Shaping a minibinder against a glutaredoxin family protein

The surface this binder covers is an exposed strand edge, with the neighbouring loops and helix, on a glutaredoxin family protein from Gammaproteobacteria. Every structure and outcome here is a computed prediction that only experiments could confirm.

Target sequence: MSLQFSLYTRSRCGLCDLLHEDLLSLCRGRDVQVVSIDIDRDPALVQRYGLRVPVLVCEGRVICEGRLDREAVRAVLDRAAGRAEVN

Starting binder, 90 residues: MILRKFRIGDYTVEALIDPDEEGERAALFNIYDSDGNYVAEAASFSSEMYYEGEMIEDPSDDQLVDIALWALKGYFAEQGITDAEELPVN

Computed backbone of the complex, before any changes:
């Protein structure tokens, strides 16, 4: 029912912090959950995402990396709400 | 200020409510691995939310945690982790 974003991050990562804050701002007031994962605690995640963080994933797909893609995120949010219109 | 606590698989999840400066509430989960290391967090915002096919307007703190926990369990289930239980907070 509610939409989930997975945000893969590292400690002491300025781009990660910025994307996280911007994402939460876009998600405010929406029926969504943002899961932020510190990859350094899982070697498989370091192998997969270590050179790429921050990486935003939703429904098994990478939505954006490095910087927030507001249009891409908004499109996903609008699709989850069951509406085709975007203002 | 931990409101509720859960075990999901080998993870420990501590739930709390965090009102932001804009007056909205978020259900926050601090997620720890079996060694006690903080490994993730989840944030869910209070708004009009759908839970079990019904819209819930202005949920209570416990309802917000329940809804957010349901979503978090979905995240873990996609990873094959489905056993969960509520733990005493103390």
């Amino acid at each position: 029912m509610s939409l989930q974003f997975s945000l893969y991050t590292r400690s002491r990562c300025g781009l990660c912090d910025l994307l996280h804050e911007d994402l939460l701002s876009l998600c405010r007031g929406r029926d969504v959950q943002v899961v932020s994962i510190d990859i350094d605690r899982d070697p498989a995640l370091v192998q997969r995402y270590g050179l790429r963080v921050p990486v935003l994933v939703c429904e098994g797909r990478v939505i954006c990396e490095g910087r927030l893609d507001r249009e891409a995120v908004r499109a996903v949010l609008d699709r989850a709400a069951g509406r085709a219109e975007v203002n | 200020m931990i409101l509720r606590k859960f075990r999901i698989g080998d993870y420990t999840v501590e739930a709390l409510i965090d009102p932001d400066e804009e007056g909205e509430r978020a259900a926050l989960f601090n997620i720890y691995d079996s060694d006690g290391n903080y490994v993730a967090e989840a944030a869910s915002f209070s708004s009009e939310m759908y839970y079990e096919g019904e819209m819930i307007e202005d949920p209570s703190d416990d309802q917000l945690v329940d809804i957010a926990l349901w979503a978090l369990k979905g995240y873990f289930a996609e990873q094959g982790i489905t056993d969960a239980e509520e733990l005493p907070v103390n």

At the start, the binder's fourth strand runs alongside the target's, with V39, E41 and A43 making backbone hydrogen bonds to target D38, S36 and V34. Binder D20 and E22 form salt bridges with target R28, and the binder's first helix lies against target M1, Q4, Q33, V35 and I37. Each design is compared with the parent sequence, meaning the best one so far.

Q: What does E24Q+A68V do to the starting binder?

A: It underperforms badly in silico, and the model finds no reliable placement for it. In the parent sequence, strand residue E24 grazes target R28 and G29, while helix residue A68 hydrogen-bonds through its backbone to target Q33. Losing a negative charge near arginine could hurt, as could crowding the helix with valine, but the two swaps cannot be separated.

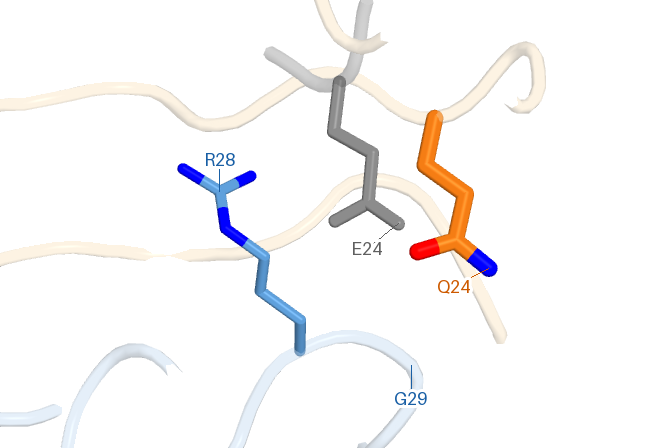
E24Q beside target R28 and G29, with the old side chain gray, the new one orange and target residues blue. The close-ups each come from a single predicted structure, whose polar contacts are dashed; the text follows the consensus of the predictions, so the two can differ.

Q: How does F45P fare?

A: This design comes out far behind in the prediction, without a dependable binding pose. The loop phenylalanine rests against target L24, C27 and R28. Proline offers less hydrophobic surface and restricts the backbone, a change this particular parent sequence apparently cannot absorb.

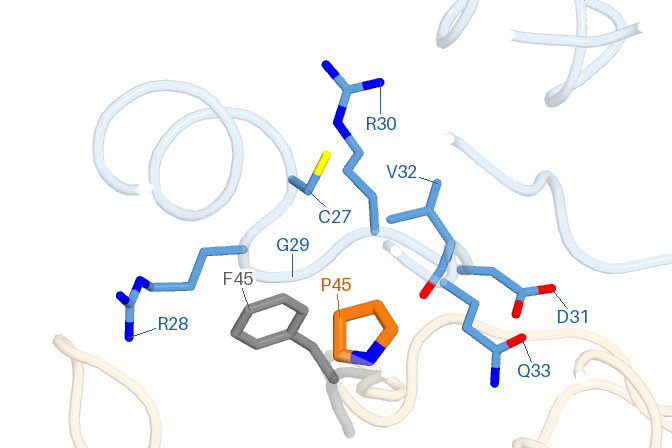
F45P laid onto the earlier pose, with target C27 through Q33.

Q: What about E41L, in the pairing strand?

A: It scores far below the parent sequence, and its position on the target becomes uncertain. Binder E41 pairs with target S36 through the backbone, which leucine could also do. That contact alone does not explain the loss, though a polar side chain may matter here.

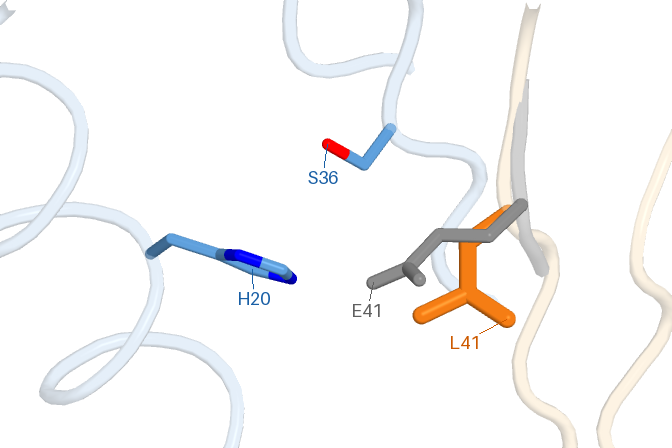
E41L with target H20 and S36.

Q: What happens with S44R+F45L?

A: By the model, it is much less likely to bind, and no clear pose emerges. Binder S44 ends the pairing strand and hydrogen-bonds to target Q33, while F45 covers target L24, C27 and R28. Arginine may be too long to replace serine, and leucine may fill the patch differently. Either or both could be responsible.

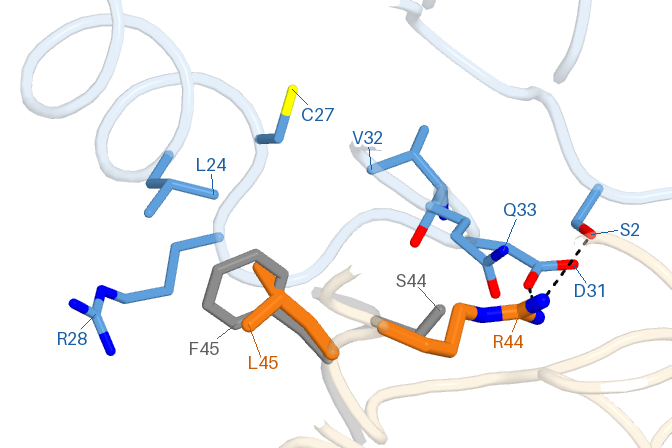
S44R and F45L with target residues including L24, C27, R28 and Q33.

Q: How does A40V compare?

A: The prediction puts it far behind, with no settled complex. Binder A40 sits within the pairing strand, just brushing target S36 and I37. Valine usually suits strands, but its extra methyl groups may not fit where the two backbones must approach closely.

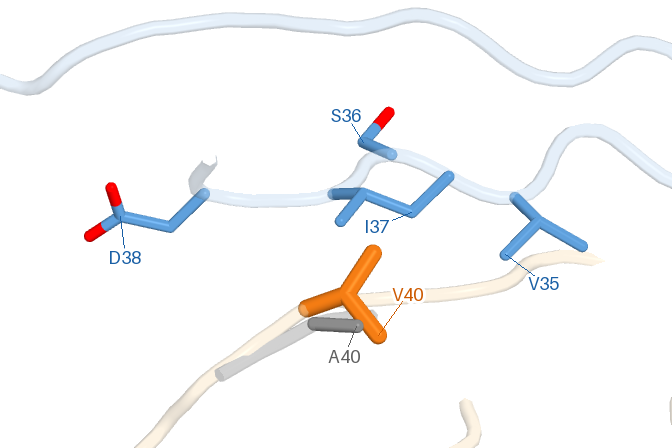
A40V laid onto the earlier pose, with target V35, S36, I37 and D38.

Q: What comes of L64F, in the first helix?

A: It outperforms the parent sequence by a wide margin in silico. Neither leucine nor phenylalanine keeps a steady hold on the target, so direct contacts do not explain the gain. The larger ring may improve the binder's own packing and steady its binding face. L64F is carried forward.

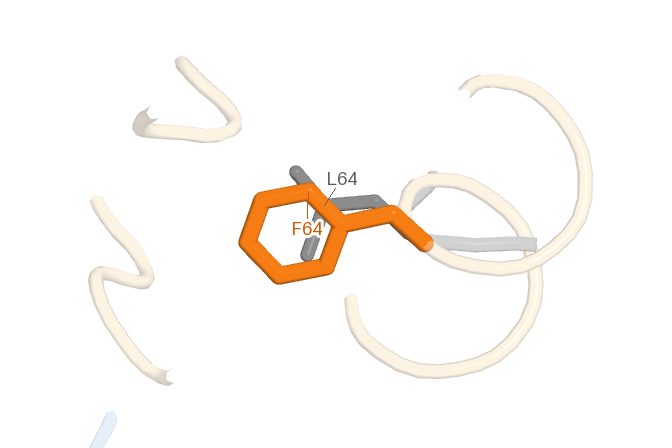
L64F, with no target residue close enough to be drawn.

Q: With F64 in place, what does N37Q do?

A: The design scores about level with the parent sequence. Both amides lie against target R41 from a loop just before the pairing strand, so an extra methylene seems to matter little. N37 stays.

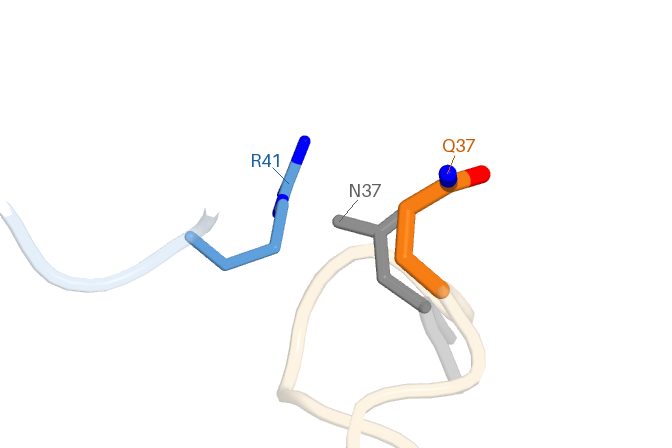
N37Q beside target R41.

Q: And Y75M?

A: The prediction is essentially unchanged. Tyrosine in the binder's helix touches target V35 and I37, whereas methionine reaches only V35. A flexible hydrophobic chain apparently serves about as well as the ring, but the parent sequence keeps Y75.

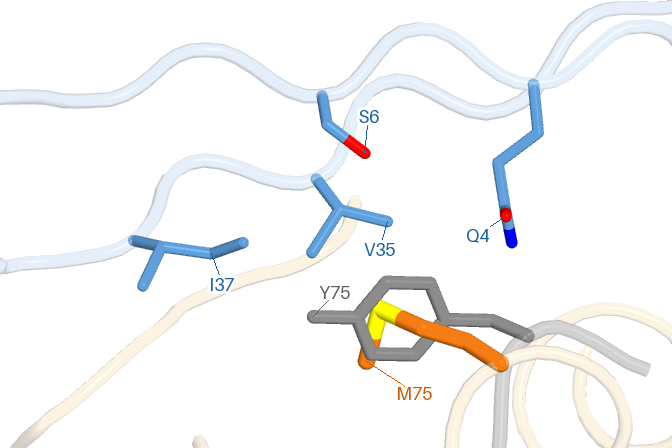
Y75M with target Q4, S6, V35 and I37.

Q: What is the effect of E41P?

A: It underperforms heavily in silico and cannot be placed with confidence. In the current parent sequence, E41 touches and hydrogen-bonds to target H20, besides pairing with target S36. Proline lacks the backbone NH used in strand pairing. Like leucine, it also lacks a polar side chain for the histidine, which may be a shared reason for both losses.

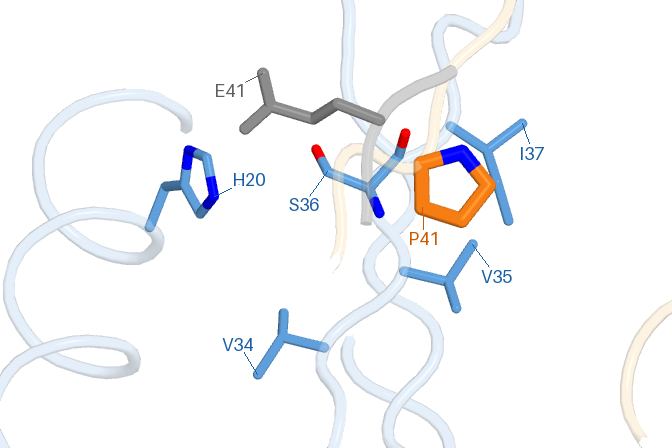
E41P laid onto the earlier pose, with target H20 and V34 through I37.

Q: How does F45P+V65I fare on this parent sequence?

A: It comes out ahead in the prediction. Binder P45 keeps contact with target C27 and R28, trades L24 for V32, and gains a backbone hydrogen bond to target G29. Elsewhere, binder A42 loses touch with target V35. Neither valine nor isoleucine at helix position 65 makes a lasting target contact.

F45P alone fared far worse on the starting binder, so its effect seems to depend on F64, I65 or both. Neither new swap can take the credit alone, and both are carried forward.

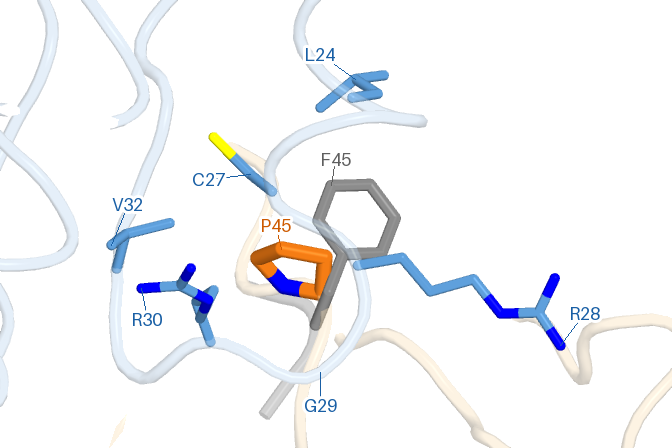
F45P with target L24, C27, R28, G29, R30 and V32.

Q: What does E24L do?

A: It scores below the parent sequence. Binder E24 now lies against target R28, whereas leucine only skims it. A negative charge probably suits this arginine better, which would also fit the earlier design containing E24Q.

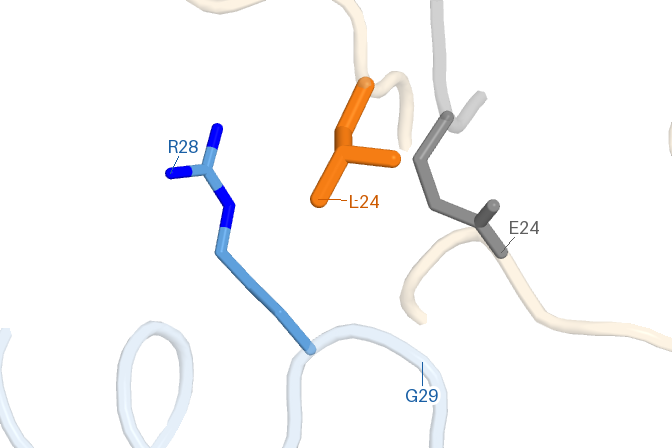
E24L beside target R28 and G29.

Q: What follows from A42W?

A: The model rates it far less likely to bind and gives no trustworthy pose. Binder A42 nestles against target Q33 in the middle of the paired strands. Tryptophan's large rings probably cannot fit without pushing those strands apart.

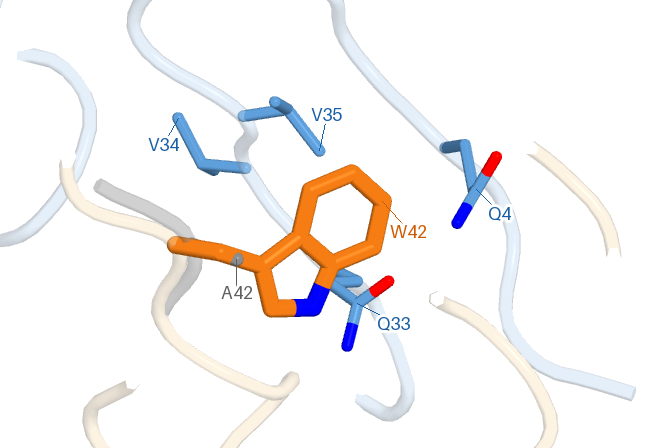
A42W laid onto the earlier pose, with target Q4, Q33, V34 and V35.

Q: How about A40R+M49S?

A: This design falls far behind in the prediction, with no well-defined complex. In the parent sequence, A40 contacts target I37, and M49, on the fifth strand, leans on target D31. Arginine may crowd position 40, as suspected for valine, while serine shortens the reach of position 49. Their separate effects are unknown.

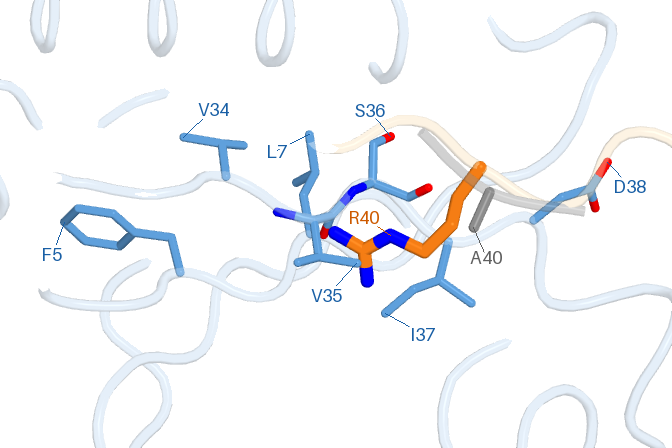
A40R laid onto the earlier pose, with target F5, L7 and V34 through D38.

Q: What does S46T change?

A: It underperforms the parent sequence in silico. Serine and threonine both sit against target G29 and R30, so the contacts leave the drop unexplained. A branched side chain may suit this binder loop's shape less well.

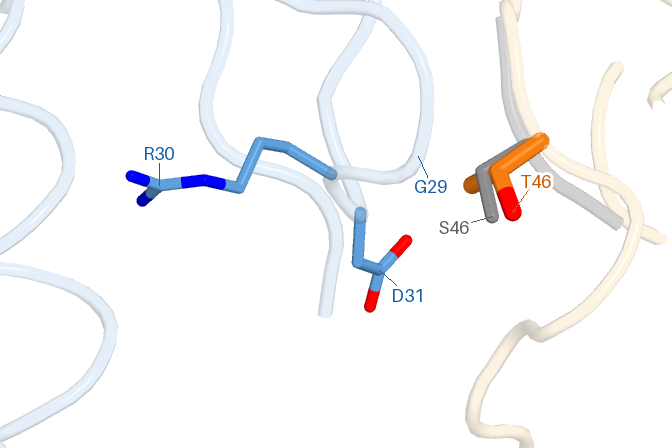
S46T with target G29, R30 and D31.

Q: What happens with E48K, in the same loop?

A: It scores above the parent sequence. Glutamate and lysine each make only glancing contact with target D31. Reversing the charge may relieve repulsion between that aspartate and an acidic binder, although no salt bridge appears. E48K is carried forward.

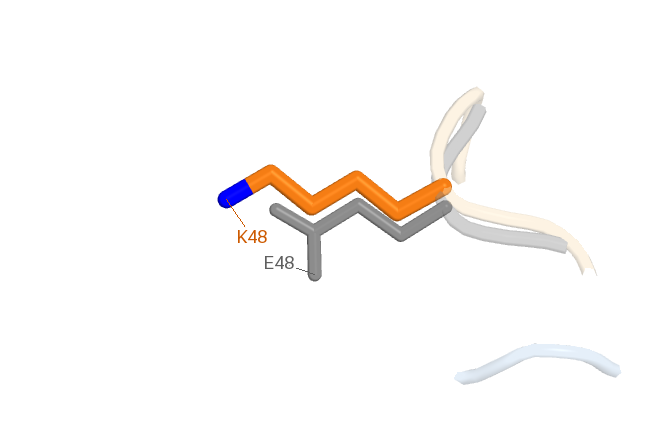
E48K, with no target residue close enough to be drawn.

Q: How does A42L+M49V compare?

A: It is far less likely to bind, by the model, and its placement is unresolved. In the parent sequence, A42 meets target Q33 and M49 meets target D31. Leucine may crowd the strand as tryptophan seemed to, and valine may fall short of D31, but this design cannot distinguish the two.

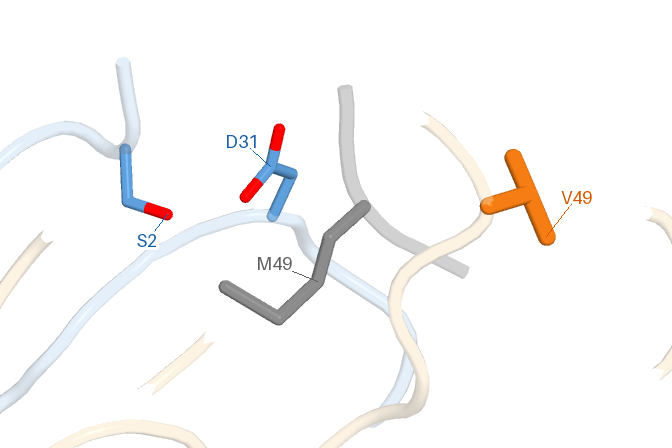
M49V laid onto the earlier pose, with target S2 and D31.

The best design overall carries F45P+E48K+L64F+V65I. It comes out far ahead of the starting binder in the prediction, with a confidently modelled interface.

Final sequence: MILRKFRIGDYTVEALIDPDEEGERAALFNIYDSDGNYVAEAASPSSKMYYEGEMIEDPSDDQFIDIALWALKGYFAEQGITDAEELPVN

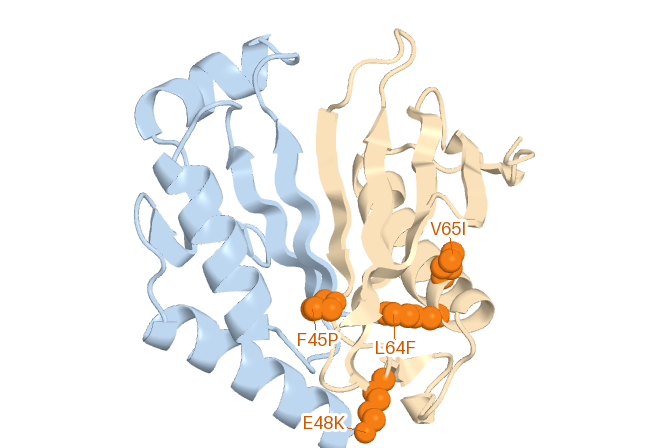
The final complex, with the target pale blue, the binder pale orange and side chains that differ from the start as orange spheres.

What the predictions favor for this target is, first, close strand pairing, with binder V39, E41 and A43 bonded to the backbone of target D38, S36 and V34. Binder positions 40 and 42 do best as alanine, since every design enlarging either fared far worse. At position 41, glutamate can hydrogen-bond to target H20, and leucine and proline are best avoided.

Around target R28, the model favors keeping acidic D20, E22 and E24. In the binder's next contact patch, it favors S44 bonding to target Q33, serine over threonine at 46, and lysine over glutamate at 48. P45 fits against target C27 and V32, but came out ahead only alongside F64 and I65. M49 against target D31 is worth retaining, though it was never swapped alone.

The edges appear more forgiving: either amide serves at binder position 37 beside target R41, and tyrosine or methionine at 75 over target V35. The largest predicted gain comes from phenylalanine at 64, which has no steady target contact, suggesting that the packing behind the binding face deserves as much attention as the face itself.